Antibody Fv against a Chloroflexota AsnC family regulator

The starting design is an antibody Fv whose heavy and light chains sit side by side on the target, an AsnC family transcriptional regulator from Chloroflexota. All structures and binding outcomes here are computed predictions, with nothing measured in an assay.

Target sequence: MPIKAYILVETSVGQTLTVVDTIRGFEGIDIVDVVTGPYDIIAIFHAKDMTEIGTLVTEKIHNVDGVLRAVTCIATGN

Starting design: VH: EVQLQESGTELVKPGASVKISCKASGYTFTDYVMHWVKQRPEQGLEWIGYIFPGRGTAKYNEKFKVKATLTADQSSSTAYMQLNSLTSEDSAVYFCKRRLNAEYYEDYWGQGTTLTVSS VL: DIELTQSPSSLSASLGGKVTITCKASQDVLYLRGWYQHKPGKGPRLLIHYADDLQPGIPSRFRGSGSGRDYSFSISNLEGGDIATYYCLQSFSGITFGGGTKLEIK

The predicted pose of the binder on its target:
């Protein structure tokens, strides 16, 4: 059963839409929205396990030009 | 229900161009990238690239950067692939494919467009 | 660029038998995205995702395994409807299909 994660992304000024386009090309990404508030993007990712989530964040999200910070929130269910 | 409907079979001459369409329905077209895949019996399946319909940005396999041009029309929910300077090597079945949704294991492909390039 | 080396390129087997196909990646792909079945005249059909997770509606006689660089796919109790070409797919970095394995049943 896949793990659901919310990835909150802060972007450089003027880079939000470019970052969104890049993230939407990643496999396993479900929904990517531009949002208001302390972060600029919320992305929903489904992963097999925590290792895949860690790899997505460290090797993909953080390597996108214009990403300043990313916070990962794991859905715990009800 | 999600459907990807491709254009029909194409018979074209070498040197010409063709534009293959993939009309999407049953989901929000701008939420998913659309991939294109080439299938030949001897060479199997090859990824051509994808288009993000929302902003019209495309990413290509380097092998296909010159051959293919990917576009999308949001108003008709249709993705397009144009193939230029056709040769017999371009004779193939071409599929559009929506990005996999891993939450529900949803994998959707078009029915395929057969392109035959002959004198 | 990640290459997937799929072996064998073709197989011939008997009804009711078992076949095994391997897929080796040129680098660690974490988890293989999946295994596809392709029959002429139809779009490819995803059978297994994440190396070993069956798609809904796929019989358990299809199995996948592996991690890192080395992956296997097997079909037990072969049926005539299993005649197809099978492909592995990675999407960890870029998108690559294996070269395919044509299955014949004699």
């Amino acid at each position: 059963m896949p793990i659901k994660a919310y990835i909150l992304v802060e972007t450089s000024v003027g880079q939000t839409l470019t970052v969104v386009d890049t993230i939407r090309g990643f496999e396993g990404i479900d929904i990517v929205d531009v949002v208001t508030g302390p972060y600029d993007i919320i992305a929903i990712f489904h992963a097999k396990d925590m290792t895949e989530i860690g790899t997505l964040v460290t090797e993909k999200i953080h390597n996108v030009d214009g990403v300043l910070r990313a916070v990962t929130c794991i859905a715990t269910g009800n | 229900e999600v459907q990807l409907q491709e254009s029909g079979t194409e018979l074209v001459k070498p040197g010409a161009s063709v534009k293959i369409s993939c009309k999407a329905s049953g989901y929000t077209f701008t939420d998913y990238v659309m991939h294109w895949v080439k299938q030949r019996p001897e060479q199997g399946l090859e990824w051509i690239g994808y288009i993000f319909p929302g902003r019209g940005t495309a990413k290509y396999n380097e092998k296909f950067k010159v051959k293919a041009t990917l576009t999308a029309d949001q108003s008709s929910s249709t993705a397009y692939m144009q193939l230029n300077s056709l040769t017999s090597e371009d004779s193939a079945v071409y599929f559009c494919k929506r990005r996999l949704n891993a939450e529900y294991y949803e994998d959707y492909w078009g029915q395929g467009t057969t392109l035959t390039v002959s004198s | 660029d990640i290459e997937l080396t799929q072996s064998p390129s073709s197989l011939s087997a008997s009804l009711g038998g078992k076949v095994t196909i391997t897929c080796k990646a040129s680098q660690d792909v974490l988890y293989l995205r999946g295994w596809y079945q392709h029959k002429p005249g139809k779009g490819p059909r995803l059978l297994i995702h994440y190396a070993d997770d069956l798609q809904p509606g796929i019989p358990s006689r299809f199995r996948g395994s592996g991690s890192g660089r080395d992956y296997s796919f097997s079909i037990s109790n072969l049926e005539g409807g299993d005649i197809a070409t099978y492909y592995c797919l990675q999407s960890f970095s870029g998108i690559t299909f294996g070269g395919g394995t044509k299955l014949e049943i004699k």

Numbering runs sequentially along each chain. The heavy-chain CDR-H2 lies against the helix carrying target D21 and R24, while CDR-H3 reaches the following loop and the strand residues D30 and H46. The light chain covers target E27, the loop at K48 and D49, and the helix through E52 and K60. Each step mutates the current lead, initially this design, and is compared with it.

If the binder takes on heavy-chain Y50→L and light-chain R33→H, its engagement with the target will likely be severely impaired. The original tyrosine in CDR-H2 rests on target G25, and the arginine in CDR-L1 lies against target E27. Both replacements are shorter and may fall short of these partners, but the variant cannot be placed reliably. The starting design stays.

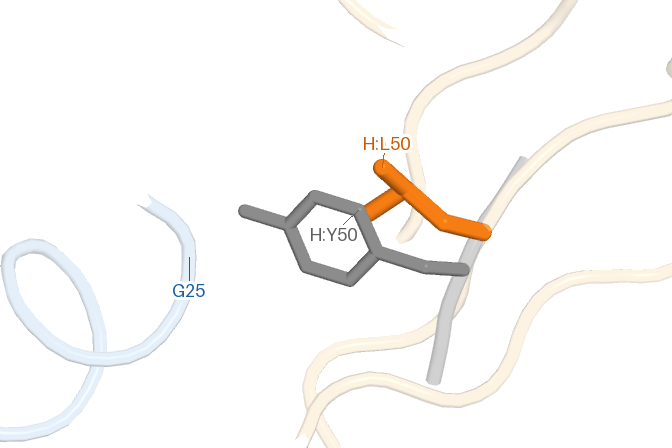
Heavy-chain Y50→L beside target G25, with the old side chain gray, the new one orange and target residues blue. Here and below, any dashes link polar atoms that lie close in one sampled model; some don't hold up in repeat predictions, and the text doesn't count them.

The predicted binding outcome for heavy-chain F52→H with light-chain D53→Q is a loss. In the current lead, the phenylalanine lies across target D21 and R24, and the CDR-L2 aspartate forms a salt bridge with target K48. Neutral glutamine gives up that charge pairing, which may contribute, though the variant's position on the target is too uncertain to tell. Neither mutation is kept.

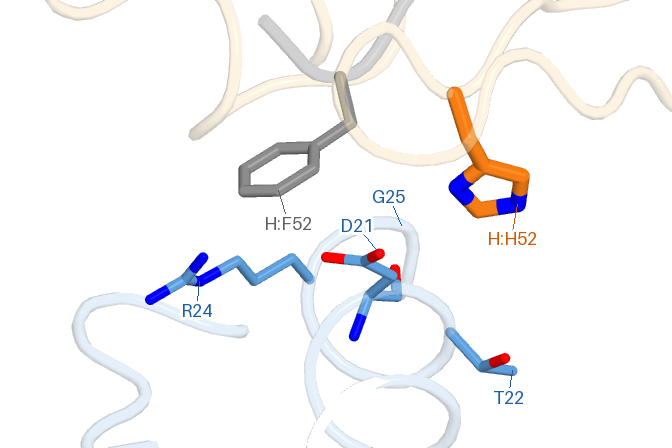
Heavy-chain F52→H with target D21, T22, R24 and G25.

For the light-chain Y31→G and D53→P variant, predicted affinity declines steeply. The CDR-L1 tyrosine normally presses against target K48 and D49 and hydrogen-bonds to D49. Glycine has no side chain to do this, and proline cannot replace the aspartate's salt bridge to K48. No dependable pose emerges, but weakening both holds on one target loop is a plausible cause. Both are dropped.

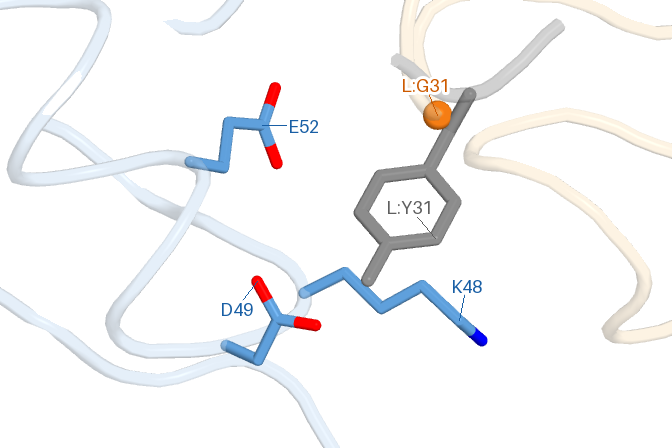
Light-chain Y31→G, overlaid on the earlier design's pose, with target K48, D49 and E52.

Heavy-chain N101→R and light-chain S91→A render the binder less sticky toward the target in the prediction. The CDR-H3 asparagine makes no consistent contact, and the CDR-L3 serine only grazes target E27 and K60. Those contacts do not explain the loss, and the variant has no trustworthy pose. The current lead is unchanged.

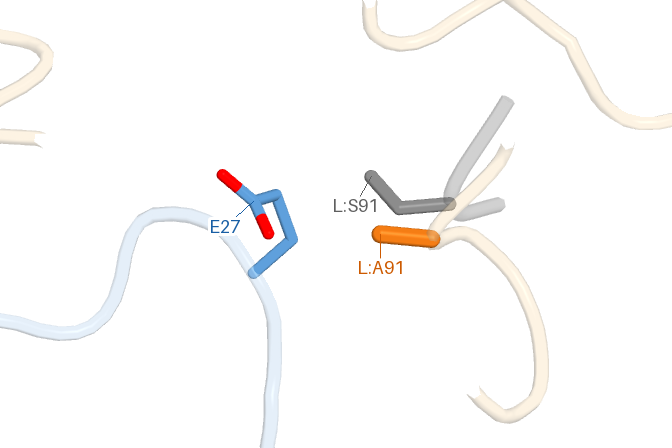
Light-chain S91→A beside target E27.

The sequence containing heavy-chain R99→K and light-chain D53→E is predicted to bind more tightly. The CDR-H3 arginine hydrogen-bonds to the backbone of target R24 and I29, and lysine also reaches that of F26. Its compact charged tip may suit the carbonyls where the helix ends. The glutamate keeps the salt bridge to target K48. Nearby, heavy-chain A102 gains a backbone hydrogen bond with target D30, and heavy-chain E103 no longer sits close to that like charge. The pair is carried forward, with neither credited alone.

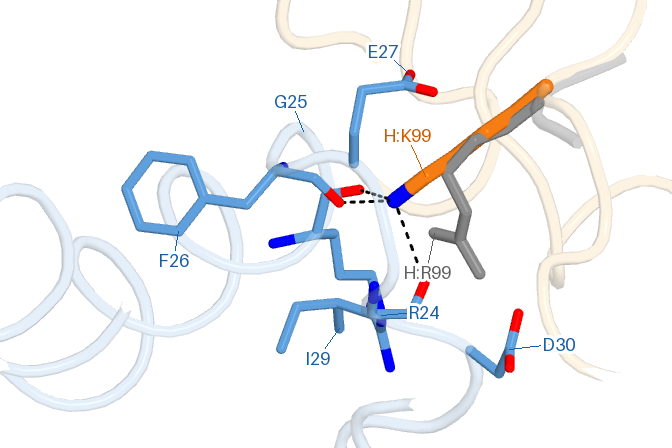
Heavy-chain R99→K with target R24, G25, F26, E27, I29 and D30.

With heavy-chain F52→D and G54→E, engagement will likely be enhanced. In the current lead, the phenylalanine simply rests against target R24 and the glycine makes no lasting contact. Both new CDR-H2 acids form salt bridges with R24, and heavy-chain T30 gains a backbone hydrogen bond to it. Pairing with this arginine appears to outweigh placing the new aspartate near target D21. Both mutations join the current lead.

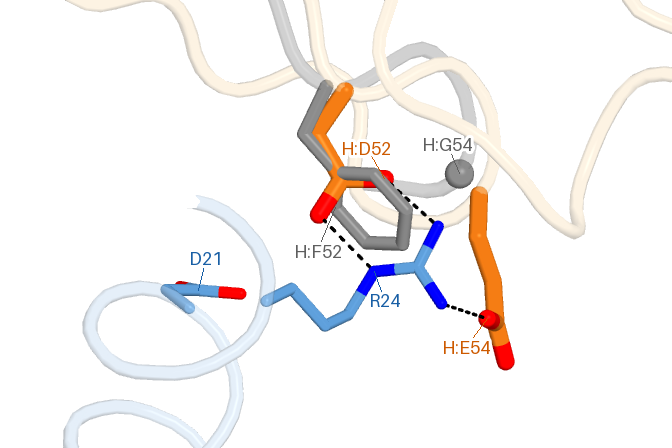
Heavy-chain F52→D and G54→E with target D21 and R24.

For heavy-chain A102→W with light-chain D52→Y, the computed outcome is a loss. Tryptophan keeps the alanine's backbone bond to target D30 and spreads from G28 onto E27 and D30. The CDR-L2 tyrosine touches and hydrogen-bonds to target K48 but gives up the aspartate's salt bridge, and heavy-chain E54 stops packing against target R24. The added bulk apparently does not repay these losses, and the pair is discarded.

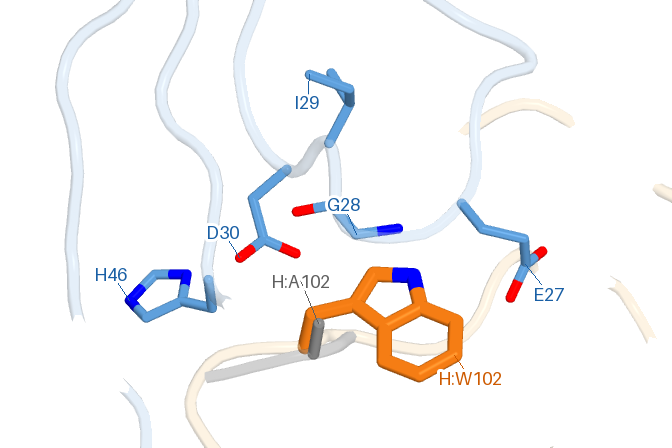
Heavy-chain A102→W with target E27, G28, I29, D30 and H46.

For the heavy-chain E54→R and light-chain I95→L variant, modelled affinity improves. The glutamate pairs with target R24, whereas arginine forms a salt bridge with target D21 while still lying along R24, despite their like charges. With heavy-chain D52 already serving R24, a base here may better complement the mixed charges of the helix. Light-chain position 95 has no stable contact before or after. This variant becomes the current lead.

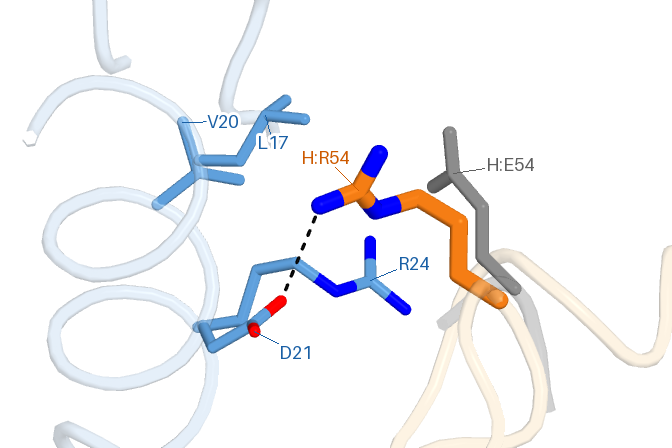
Heavy-chain E54→R with target L17, V20, D21 and R24.

Heavy-chain R54→E together with light-chain S91→G is expected to make the binder less sticky. The restored glutamate gives up the bridge to target D21 and this time only packs against R24. The serine hydrogen-bonds to target E27 in the current lead, while glycine hardly reaches it. The result fits a preference for arginine at heavy-chain 54, though the lost hydroxyl could also account for it. Neither is adopted.

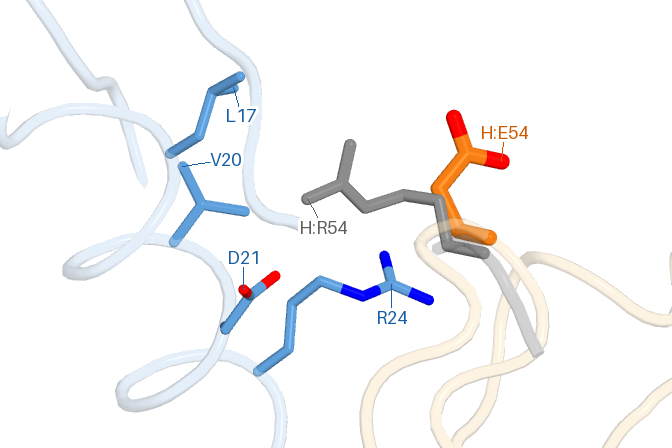
Heavy-chain R54→E with target L17, V20, D21 and R24.

The sequence containing heavy-chain Y50→D and T57→D is predicted to bind more loosely. The first aspartate loses the tyrosine's contact with target G25. The second touches target D21 as the threonine did, but brings a like charge. Heavy-chain R54 trades its D21 bridge for a bond to the target V32 backbone, and heavy-chain R55 stops packing on D21. Repulsion and the missing ring may both contribute. The current lead stands.

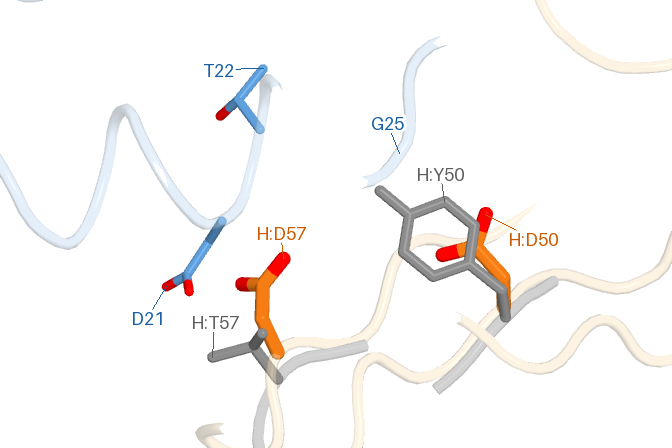
Heavy-chain Y50→D and T57→D with target D21, T22 and G25.

If heavy-chain R55→K and A102→P are introduced, engagement will likely be greatly impaired. The arginine lies against target L17 and bridges to D21, but the shorter lysine only brushes them. Proline touches target G28, D30 and H46, yet lacks an amide hydrogen and loses the alanine's backbone bond to D30. Heavy-chain E103 again approaches that acid, and heavy-chain R54 loses its D21 bridge. Both heavy-chain loops seem to loosen, and neither mutation stays.

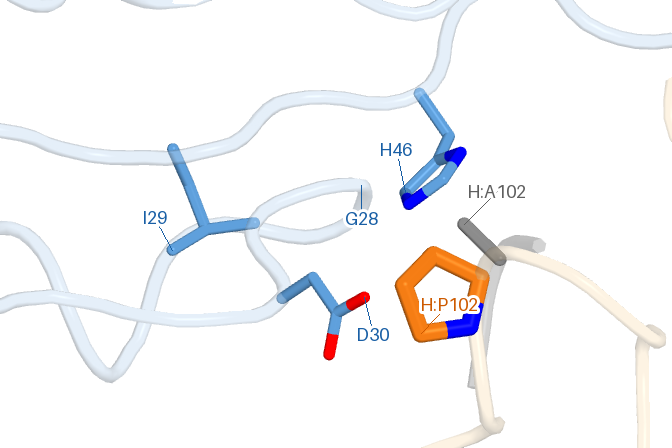
Heavy-chain A102→P with target G28, I29, D30 and H46.

The predicted outcome for heavy-chain D52→Q with light-chain Y31→K is a large loss. Glutamine replaces the salt bridge to target R24 with hydrogen bonds to D21 and R24. Lysine abandons the tyrosine's hold on target K48 and D49 and puts a positive charge beside K48. Heavy-chain T30 and R54 also lose their bonds to the helix. Small gains elsewhere apparently cannot offset the poorer charge matching, so both mutations are left behind.

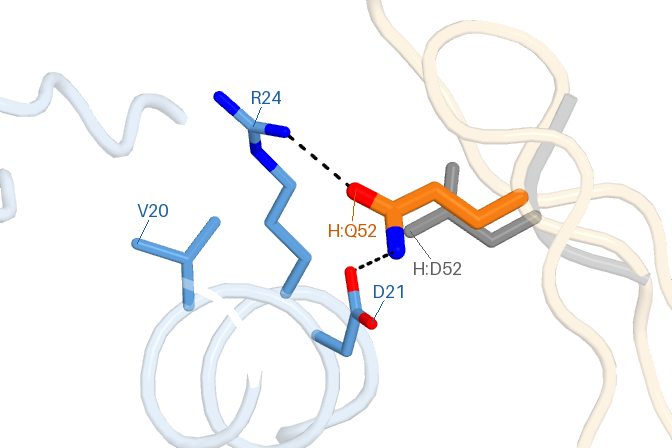
Heavy-chain D52→Q with target V20, D21 and R24.

For the heavy-chain V33→S and light-chain L30→F variant, computed affinity falls sharply. Serine loses the valine's faint contact with target R24. Phenylalanine keeps the leucine's contact with target T55 but not E52, which light-chain Y31 now touches. Heavy-chain T30, D52 and R54 each lose an interaction with target R24 or D21, suggesting a shift in how the Fv sits. Either mutation could cause this, and neither is retained.

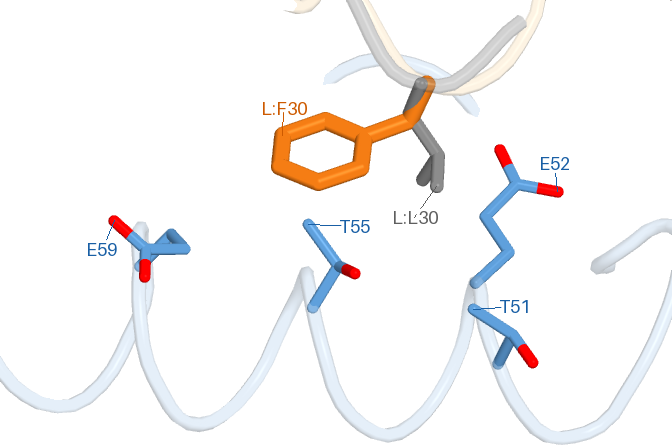
Light-chain L30→F with target T51, E52, T55 and E59.

Heavy-chain D31→E and light-chain R33→Y leave the binder about as sticky as before in the prediction. Either acid in CDR-H1 only skims the target near R24. The arginine forms a salt bridge with target E27 in the current lead, whereas tyrosine rests against E27 and hydrogen-bonds to target E52, perhaps an even exchange. The current lead stays.

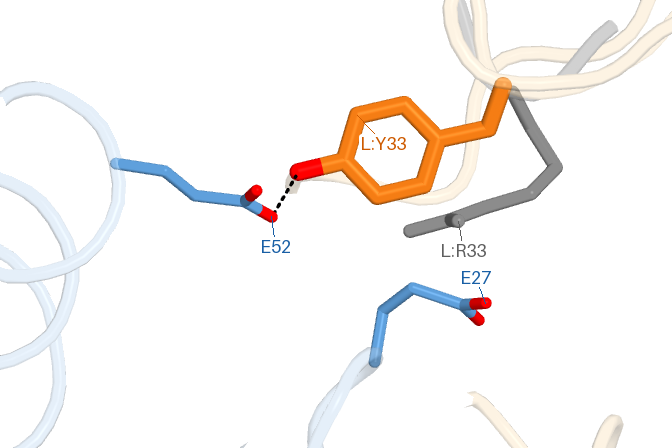
Light-chain R33→Y with target E27 and E52.

The sequence containing heavy-chain Y32→F and light-chain F92→W is expected to bind with about the same tightness. Either heavy-chain ring is marginal to target R24. Tryptophan keeps the contact with target T55 and the backbone bond to K60, and adds packing against K60. That and a new bond from heavy-chain R54 to the target V32 backbone may balance the salt bridges lost from heavy-chain R54 and light-chain R33. The pair is not kept.

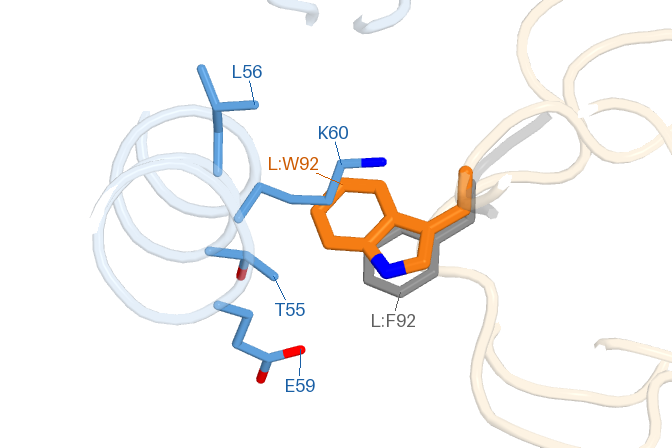
Light-chain F92→W with target T55, L56, E59 and K60.

If the binder takes on heavy-chain L100→I and light-chain Y50→E, engagement will likely be preserved. Isoleucine, like leucine, scarcely meets target E27 and D30. Glutamate retains the tyrosine's contact with target K48 but swaps a hydrogen bond to target E52 for a like-charge encounter. New packing of light-chain Y31 on E52 and light-chain F92 on target K60 may compensate. Neither mutation is carried forward.

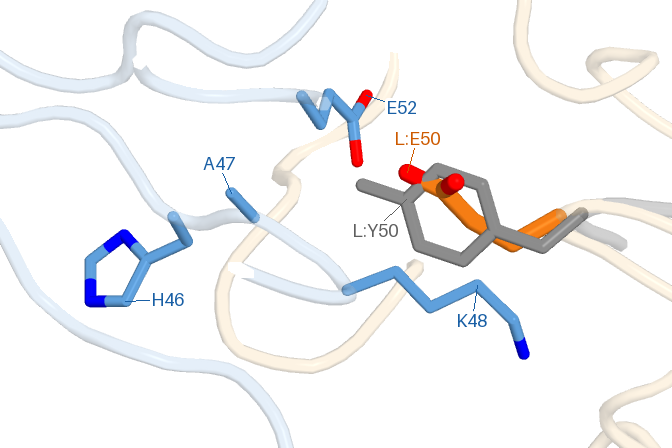
Light-chain Y50→E with target H46, A47, K48 and E52.

The best design overall carries heavy-chain F52→D, G54→R and R99→K with light-chain D53→E and I95→L. It has a confidently modelled interface and is predicted to bind far better than the start.

Final design: VH: EVQLQESGTELVKPGASVKISCKASGYTFTDYVMHWVKQRPEQGLEWIGYIDPRRGTAKYNEKFKVKATLTADQSSSTAYMQLNSLTSEDSAVYFCKRKLNAEYYEDYWGQGTTLTVSS VL: DIELTQSPSSLSASLGGKVTITCKASQDVLYLRGWYQHKPGKGPRLLIHYADELQPGIPSRFRGSGSGRDYSFSISNLEGGDIATYYCLQSFSGLTFGGGTKLEIK

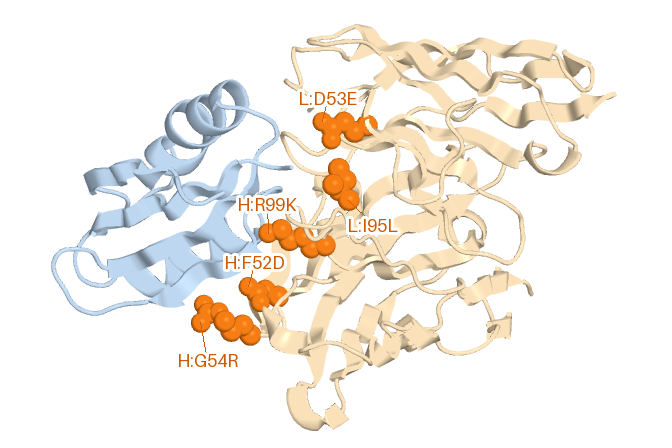
The final complex, with the target pale blue, the binder pale orange and side chains that differ from the start as orange spheres.

The predictions favor matching charges on the target's D21 and R24 helix, with aspartate at heavy-chain 52 and arginines at 54 and 55. They favor lysine at heavy-chain 99 for the backbone at the helix end, and alanine at 102 with its backbone free to bond to target D30. Target K48 is best met by acids at light-chain 52 and 53. Tyrosines at heavy-chain 50 and light-chain 31 cover target G25 and the K48 loop, and leucine at light-chain 30 fits against target E52 and T55. Light-chain 33, 50 and 92 appear to allow some variation.

The predictions disfavor another acid beside target D21, a base beside target K48, proline at heavy-chain 102, and removing the ring at heavy-chain 50 or light-chain 31. Extra aromatic bulk brings no predicted gain where it was tried. Since mutations always came in pairs, each single-position preference remains an inference.